# Reading an antibody interface with an Imm45 family immunity protein

The target, a bacterial Imm45 family immunity protein: MTANNELVYKSNLKHTLGGDGNRRNAGIEPKDSLKLLIMKLIDHIEKYISRGTVFRLPATWPYEEQVDFMVFETQDDERPYGLIVSSGYKAGLILVKLPAECSLIETRGLSTQWIIDNWAKWIYPECDVSDVYVLERYIATPVD

The starting antibody Fv: VH: DVQLQESGPSLVKPSQTLSLTCSVTGDFNIYAPYSWIRKFPGNRLEYMGYVDYEGDADYNPSLKSRISITRDTSKNQYYLDLNSVTTEDTATYYCANHFLRYWGQGTLVTVSA VL: DIVLTQSPATLSVTPGNSVSLSCRASQSVSKRLHWYQQKSHESPRLLIKYASKLASGIPSRFRGRGRGTRFRLSINSVETEDFGMYFCQQSSKSPLTFGGGTKLEIK

Computed backbone of the complex, before any changes:
């Protein structure tokens, strides 16, 4: 696989922005729109992360050069949230189910600070947490 | 802390099956895949393969006809079977987690008549 | 298979001096190259991940650099606990492969 993260980002961005023909500022470049859609996890200002949120990050084998992990809810109070691989050959495999401390009690979501502080121990130590990007949700690519 | 321990026979006769167990204890992720690596005399390391939490394995093609890596989730154990061994399979065998960050202490297996 | 060639095979150094170890890949591995240390009677220990990123708990005297096919591990001011074997390992393509190792020994 020789394609890098930029191709996937640009494809998703073009799809989102170009579909309706809605007029935006003519001066918006694709790279500026890409920044508006994707933010680093360490710059995430909300104190919670909702189910369906996607972490996008550089990876190594057995993943491709980039991998997505999607947040999902479990039915287990001891492990209320997990991450599932949501891209590439390994898509559909559970990465981890997280301990109860991962939850923000007041908002019913993952604690952003807990995820940042525990990334290396619980999630994916091959990637520094500072290289992780957050997408609010997966945006479907039209088939036509 | 995650701890890995290899166990099994230290001597195996040629043409037999080498069978090793990796026992994993501590605060570990049951969804993580685990790998087997061996170190030959002369310090050459060879990645043998891994098994994921669903029991699906991926093997080094050089071993694919002889190797089986499996797991027992209820025992938190991972197994290596290497069939039809020869003296060239004499090595120290390690189990490790997916990204080779945590390794067991290794166990020397000698293949000798 | 991607072949990793390490040089030199043996490197003798007086503690306090600095050294550099080389790893060359037979084809590009981008930055998916990692360095391990193995001391006598111990298991391998991850030092550097992704060519240049220091693994947790590793002293800052260890530094990695490189991209593509050429990589180096540097140790500034070698300490007595640094003697042992050093291996590079690629994770760009299956099967994962290791270099032949460099033995760091006291001069």
């Amino acid at each position: 696989m020789t394609a890098n993260n930029e191709l996937v980002y640009k494809s998703n961005l073009k799809h989102t922005l170009g579909g309706d023909g809605n007029r935006r500022n003519a001066g918006i470049e694709p790279k500026d729109s890409l920044k508006l859609l994707i933010m680093k996890l360490i710059d995430h200002i909300e104190k919670y992360i909702s189910r369906g949120t996607v972490f996008r990050l550089p990876a190594t084998w057995p993943y491709e050069e980039q991998v997505d992990f999607m947040v999902f809810e479990t039915q287990d109070d001891e492990r209320p949230y997990g991450l599932i691989v949501s891209s590439g050959y390994k898509a559909g495999l559970i990465l981890v189910k997280l301990p109860a401390e991962c939850s923000l009690i007041e908002t019913r979501g993952l604690s952003t600070q807990w995820i940042i502080d525990n990334w290396a121990k619980w999630i994916y130590p091959e990637c520094d947490v500072s290289d992780v990007y957050v997408l609010e949700r997966y945006i479907a690519t039209p088939v036509d | 802390d995650v701890q890995l321990q290899e166990s099994g026979p230290s001597l195996v006769k040629p043409s037999q099956t080498l069978s090793l167990t990796c026992s994993v204890t501590g605060d570990f992720n049951i969804y993580a895949p685990y790998s087997w690596i061996r170190k030959f005399p002369g310090n050459r390391l060879e990645y043998m393969g891994y098994v994921d939490y669903e029991g699906d394995a991926d093997y080094n093609p050089s071993l694919k006809s002889r190797i089986s890596i499996t797991r027992d989730t209820s025992k938190n154990q991972y197994y290596l079977d290497l069939n039809s061994v020869t003296t060239e399979d004499t090595a120290t065998y390690y189990c490790a987690n997916h990204f080779l960050r945590y390794w067991g202490q290794g166990t020397l297996v000698t293949v000798s008549a | 298979d991607i072949v990793l060639t390490q040089s030199p095979a043996t490197l003798s150094v007086t503690p306090g001096n600095s050294v550099s170890l080389s790893c060359r890949a037979s084809q590009s591995v981008s930055k998916r190259l990692h360095w391990y240390q193995q001391k006598s009677h111990e298991s391998p220990r991850l030092l550097i991940k992704y060519a240049s990123k220091l693994a947790s708990g590793i002293p800052s005297r260890f530094r990695g650099r490189g991209r593509g096919t050429r990589f180096r591990l540097s140790i500034n001011s070698v300490e007595t606990e640094d003697f042992g074997m050093y291996f590079c390992q690629q994770s760009s393509k299956s099967p994962l492969t290791f270099g032949g190792g460099t033995k760091l020994e006291i001069k």

Antibody residues are marked VH or VL and numbered sequentially along each chain, not by an antibody scheme.

The site is mostly loops. Both antibody chains gather around target Thr60, Trp61 and Pro62. VH meets the hydrophobic stretch from target Leu93 to Val96, while CDR-H3 and VL face target Pro125 and the acidic Glu126, Asp128 and Asp131.

Every structure and binding outcome here comes from computational prediction rather than measurement. Each design is built on, and compared with, the best so far, called the parent sequence.

## VH Asn29 to Val and VH Arg101 to Lys

VH Asn29 hydrogen-bonds to the backbone of target Leu95 and touches Val96. VH Arg101 bonds to the backbone of target Pro125 and forms a salt bridge with Glu126. Is it enough to preserve size at one position and charge at the other?

Result: The modelled interaction gets far weaker, and no reliable pose emerges. Valine's side chain cannot hydrogen-bond and lysine lacks arginine's branched tip, so either swap could be responsible.

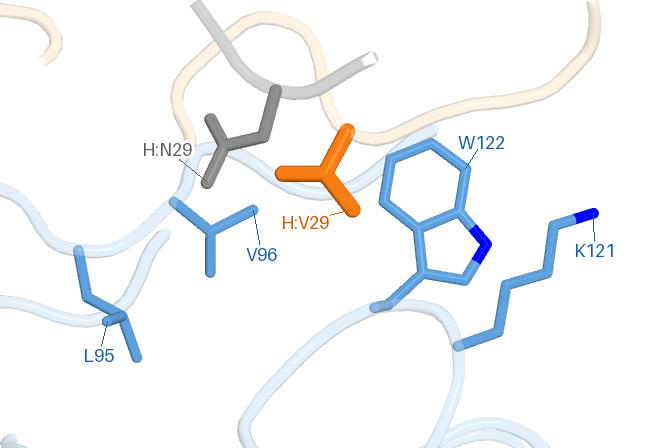
VH Asn29 to Val near target Leu95 and Val96, with the old side chain gray, the new one orange and target residues blue. The close-ups each come from a single predicted structure, whose polar contacts are dashed; some don't hold up in repeat predictions, and the text doesn't count them.

## VH Asp27 to Gly and VH Asn29 to Phe

VH Asp27 has no lasting target contact, while VH Asn29 meets target Leu95 and Val96. What do a flexible glycine and an aromatic ring do for CDR-H1?

Result: This design greatly underperforms in silico, leaving its placement uncertain. Both designs that replace VH Asn29 remove its amide, which suggests that its hydrogen bond matters, although neither isolates it.

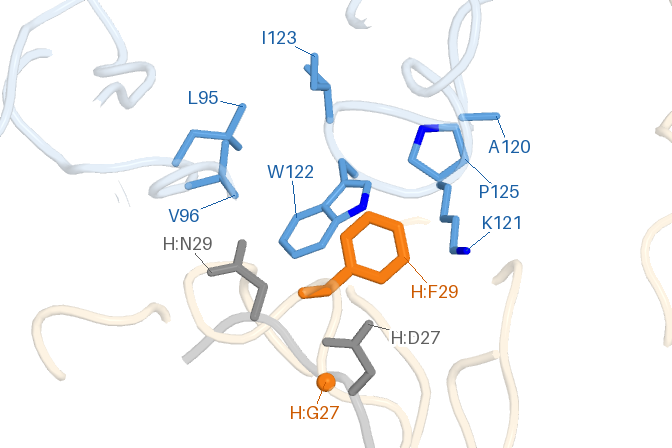
VH Asn29 to Phe and Asp27 to Gly, with target Leu95, Val96, Lys121 and Trp122.

## VH Tyr53 to Arg and VL Leu96 to Arg

VH Tyr53 lies against target Leu93 and Ile94, bonding to the latter's backbone. VL Leu96, in CDR-L3, rests on target Trp61. How do two arginines fare here?

Result: Predicted binding is much weaker, with no dependable pose. Both swaps put charge beside hydrophobic surfaces, where shedding water is probably costly.

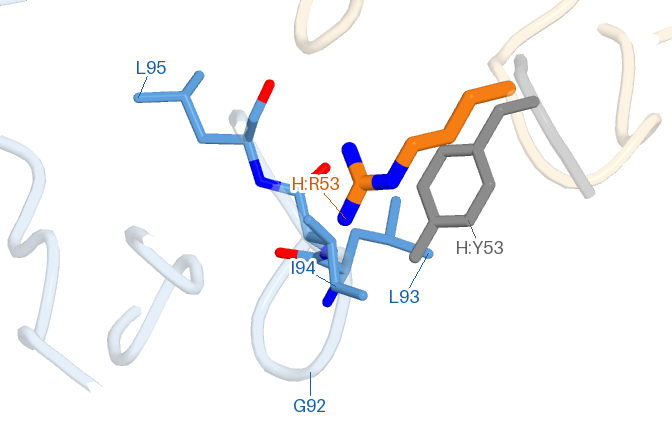
VH Tyr53 to Arg, overlaid on the parent's pose beside target Leu93 and Ile94.

## VL Arg32 to Lys and VL Leu96 to Phe

VL Arg32, in CDR-L1, bonds to the backbones of target Ala59 and Glu65 and leans on Thr60. VL Leu96 touches target Trp61. Can close chemical relatives stand in?

Result: The pair underperforms by a wide margin in silico, and its contacts cannot be assigned. Lysine may fail to bridge the two backbone sites, or phenylalanine may crowd the tryptophan.

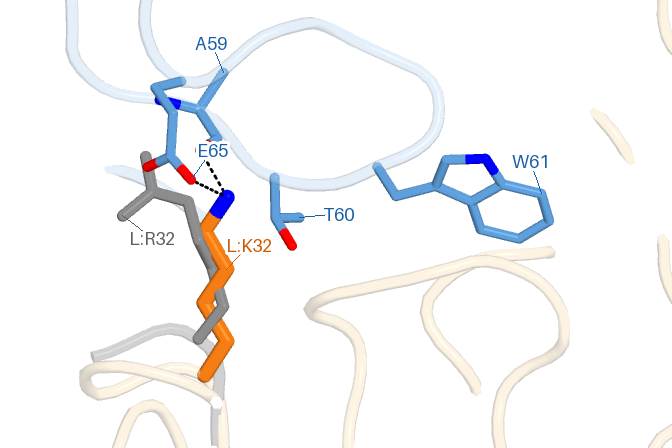
VL Arg32 to Lys among target Ala59, Thr60, Trp61 and Glu65.

## VH Asp58 to Gly and VL Arg32 to Phe

VH Asp58 only grazes target Trp61, whereas VL Arg32 bridges target Ala59 and Glu65. What happens when both charges go?

Result: The modelled interaction weakens sharply. VH Gly58 makes no steady contact, and VL Phe32 touches target Thr60 without arginine's hydrogen bonds, a likely cost. Elsewhere, VL Lys49 and Ser91 each lose a hydrogen bond, while VL Tyr50 and VH Phe99 gain contacts with target Glu126 and Pro125, respectively.

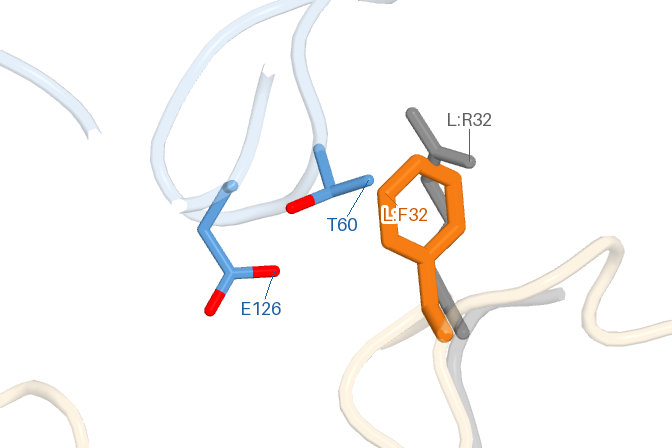
VL Arg32 to Phe near target Thr60 and Glu126, with the parent overlaid on the new pose.

## VH Phe99 to His and VH Arg101 to Ser

In CDR-H3, VH Phe99 presses against target Tyr124 and Glu126, and VH Arg101 engages target Pro125 and Glu126. Do smaller polar residues suit this loop?

Result: Computed binding falls steeply, and no clear pose remains. The cause could be the loss of a nonpolar ring, of a partner for the glutamate, or of both.

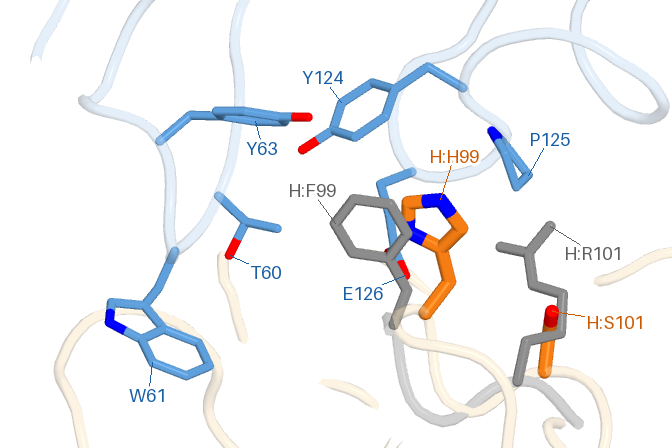
VH Phe99 to His and Arg101 to Ser, facing target Tyr124, Pro125 and Glu126.

## VH Asp52 to Ile

VH Asp52, in CDR-H2, just brushes target Leu93. Would that leucine prefer a hydrophobic neighbor?

Result: This single swap makes the modelled interaction far weaker, with no trustworthy pose. So faint a contact does not explain the loss. Perhaps the aspartate supports the loop shape that presents VH Tyr53 and Glu54.

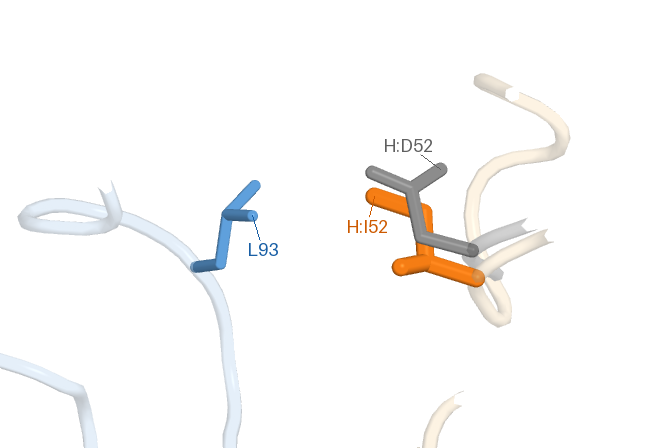
VH Asp52 to Ile beside target Leu93.

## VH Asp58 to Phe and VL Ser91 to Ala

VH Asp58, in CDR-H2, scarcely reaches target Trp61. VL Ser91, in CDR-L3, hydrogen-bonds to target Thr60 and, backbone to backbone, to Trp61. What if both become nonpolar?

Result: The design outperforms in silico and becomes the parent sequence. VH Phe58 settles against target Trp61, while VL Ala91 keeps the Trp61 bond and trades the Thr60 bonds for packing. Target Glu126 gains a hydrogen bond from VL His34 but loses its salt bridge with VH Arg101. Better burial of the tryptophan is a plausible reason, though the swaps cannot be separated.

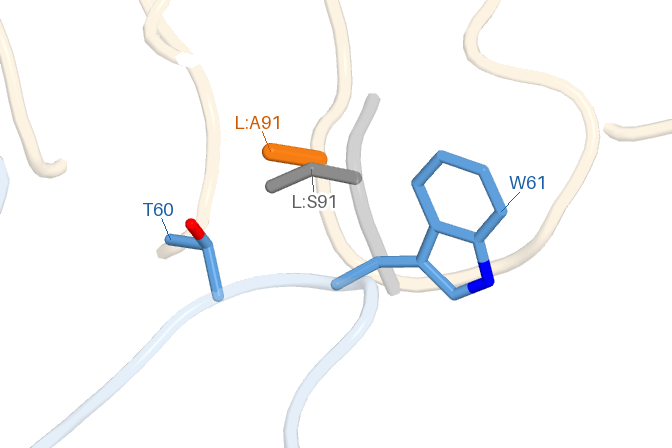
VL Ser91 to Ala beside target Thr60 and Trp61.

## VH Asp52 to Leu and VL Arg32 to Leu

VH Asp52 sits at the edge of target Leu93, and VL Arg32 bonds to target Ala59 and Glu65. How does leucine serve in both places?

Result: The modelled interaction becomes much weaker, without a settled pose. This fits the earlier swaps at both positions, suggesting that one or both polar groups do work that leucine cannot.

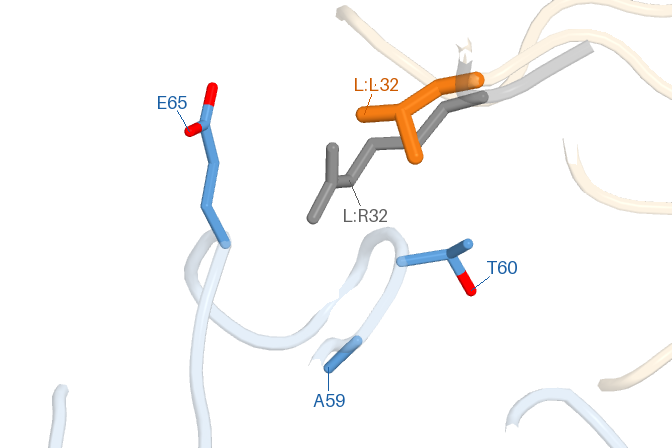
VL Arg32 to Leu, overlaid on the parent's pose near target Ala59, Thr60 and Glu65.

## VH Phe28 to Pro

VH Phe28 makes only glancing contact with target Arg79. Does stiffening CDR-H1 with proline help or hurt?

Result: The swap underperforms in silico. VH Pro28 has no persistent contact, although VL Tyr50 gains a bond to the backbone of target Thr60. Proline may distort the loop, or the ring may have been supporting it.

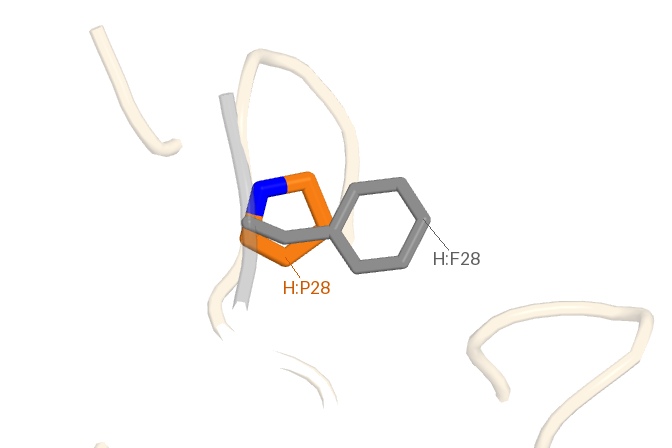
A close view of VH Phe28 to Pro.

## VH Ile30 to Glu

VH Ile30, also in CDR-H1, has no regular contact with the target. Does a charge here make any difference?

Result: The modelled interaction gets stronger, and the swap is carried forward. VH Glu30 makes no steady contact either, but VH Phe28 now lies against target Lys121 and Trp122 and bonds through its backbone to Arg79. The benefit seems indirect, perhaps through a shift of the loop.

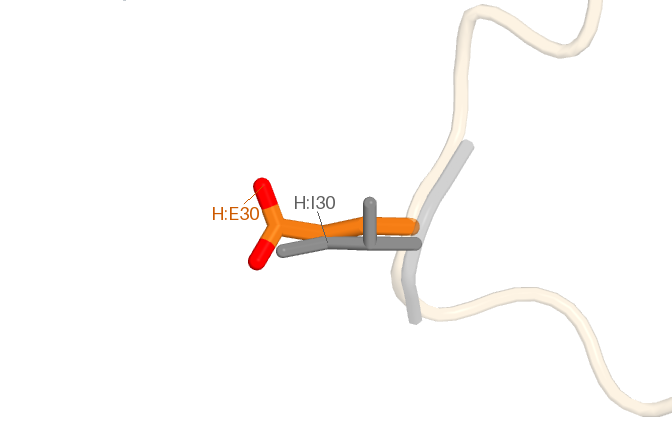
A close view of VH Ile30 to Glu.

## VL Lys53 to Tyr and VL Ser94 to Gly

VL Lys53, in CDR-L2, forms salt bridges with target Asp128 and Asp131, and VL Ser94 touches target Trp61. What follows from exchanging the charge for a ring and trimming the serine?

Result: Together the swaps outperform in silico, giving a new parent sequence. VL Tyr53 rests on target Asp128 and hydrogen-bonds to Asp131, while VL Gly94 hardly reaches target Trp61. VL Lys49 loses its salt bridge to target Asp128, and VL Tyr50 its packing against target Thr60. The ring may offer more than exposed salt bridges do, or glycine may relax CDR-L3.

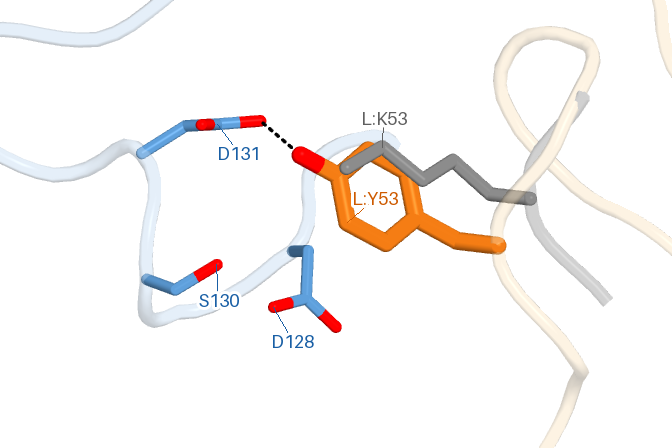
VL Lys53 to Tyr with target Asp128, Ser130 and Asp131.

## VH Phe58 to Leu and VH Arg101 to Ser

VH Phe58 lies against target Trp61. VH Arg101 holds target Pro125 and, in this parent sequence, again pairs with Glu126. Can smaller side chains do these jobs?

Result: The modelled interaction gets weaker. VH Leu58 still meets the tryptophan, but VH Ser101 loses touch with the target. The missing arginine is the likelier cause, though leucine may contribute.

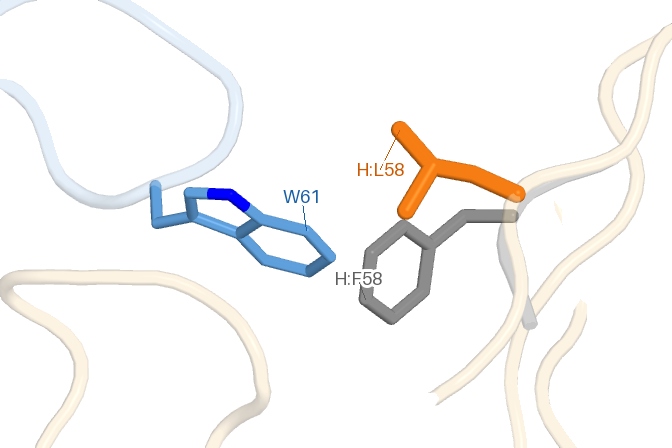
VH Phe58 to Leu beside target Trp61.

## VL Tyr53 to Phe

VL Tyr53 covers target Asp128 and bonds to Asp131. How much is its hydroxyl worth?

Result: Predicted binding is about unchanged, and the parent sequence keeps tyrosine. VL Phe53 retains the packing without the hydrogen bond, so that bond appears to add little, perhaps because water competes for it.

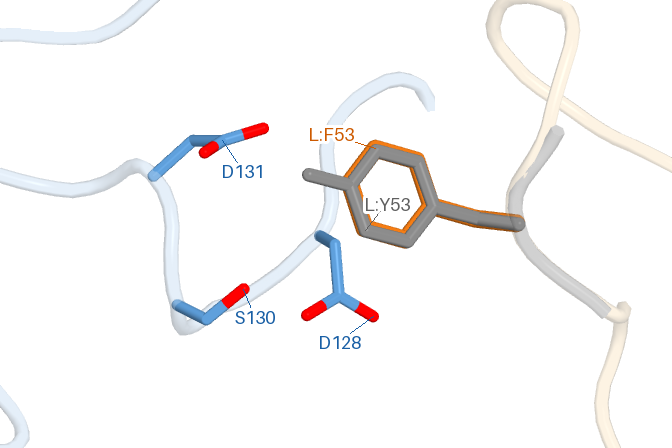
VL Tyr53 to Phe with target Asp128, Ser130 and Asp131.

## VH Tyr50 to Trp and VH Tyr53 to Arg

VH Tyr50 contacts target Trp61 and Pro62 and hydrogen-bonds to Lys90. VH Tyr53 covers target Leu93 and Ile94. How does CDR-H2 take a larger ring and a positive charge?

Result: In silico, the design underperforms the parent sequence. VH Trp50 touches target Trp61 and Lys90 but lacks the hydrogen bond and the Pro62 contact. VH Arg53 finds no steady partner, and VH Glu54 slips off target Leu93. Both designs with VH Arg53 lose ground, suggesting a poor match for this hydrophobic stretch, although neither tests it alone.

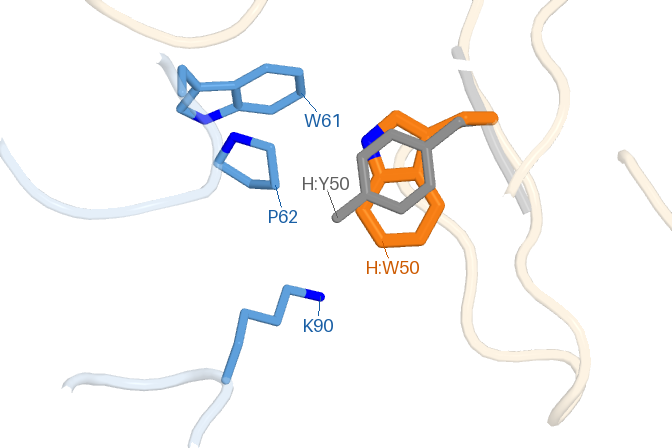
VH Tyr50 to Trp among target Trp61, Pro62 and Lys90.

## What this target wants from a binder

The best design combines VH Ile30 to Glu and Asp58 to Phe with VL Lys53 to Tyr, Ser91 to Ala and Ser94 to Gly. It far outperforms the start in silico, and its interface is confidently predicted.

Its sequence: VH: DVQLQESGPSLVKPSQTLSLTCSVTGDFNEYAPYSWIRKFPGNRLEYMGYVDYEGDAFYNPSLKSRISITRDTSKNQYYLDLNSVTTEDTATYYCANHFLRYWGQGTLVTVSA VL: DIVLTQSPATLSVTPGNSVSLSCRASQSVSKRLHWYQQKSHESPRLLIKYASYLASGIPSRFRGRGRGTRFRLSINSVETEDFGMYFCQQASKGPLTFGGGTKLEIK

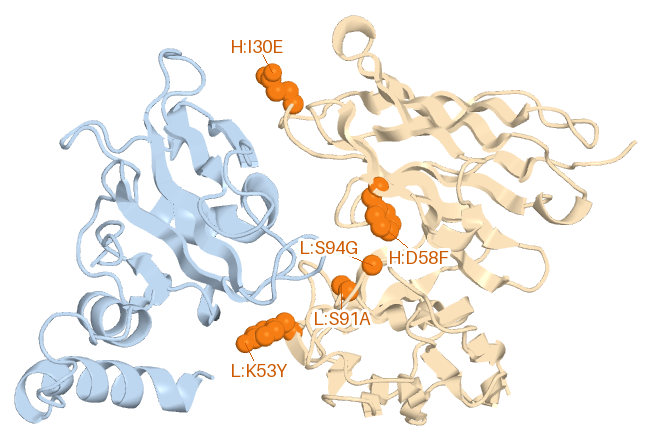
The final complex, with the target pale blue, the binder pale orange and side chains that differ from the start as orange spheres.

The predictions favor aromatic and hydrophobic residues around target Trp61: VH Tyr47, Tyr50 and Phe58 and VL Leu96, with small residues at VL 91 and 94. Along target Leu93 to Lys97, they favor side chains that both pack and hydrogen-bond, namely VH Asn29, Tyr31 and Tyr53.

Arginines appear suited to VL 32 and VH 101, where they reach the target's backbone, although each is only ever swapped alongside another residue. Rings fit at VH 99 against target Tyr124 to Glu126, at VH 28 against target Lys121 and Trp122, and at VL 53 against target Asp128, where the hydroxyl is optional.

The models argue against arginine beside the hydrophobic patches, proline at VH 28 and aliphatic replacements for VH Asp52. They also favor glutamate at VH 30, so residues with little or no target contact deserve attention too.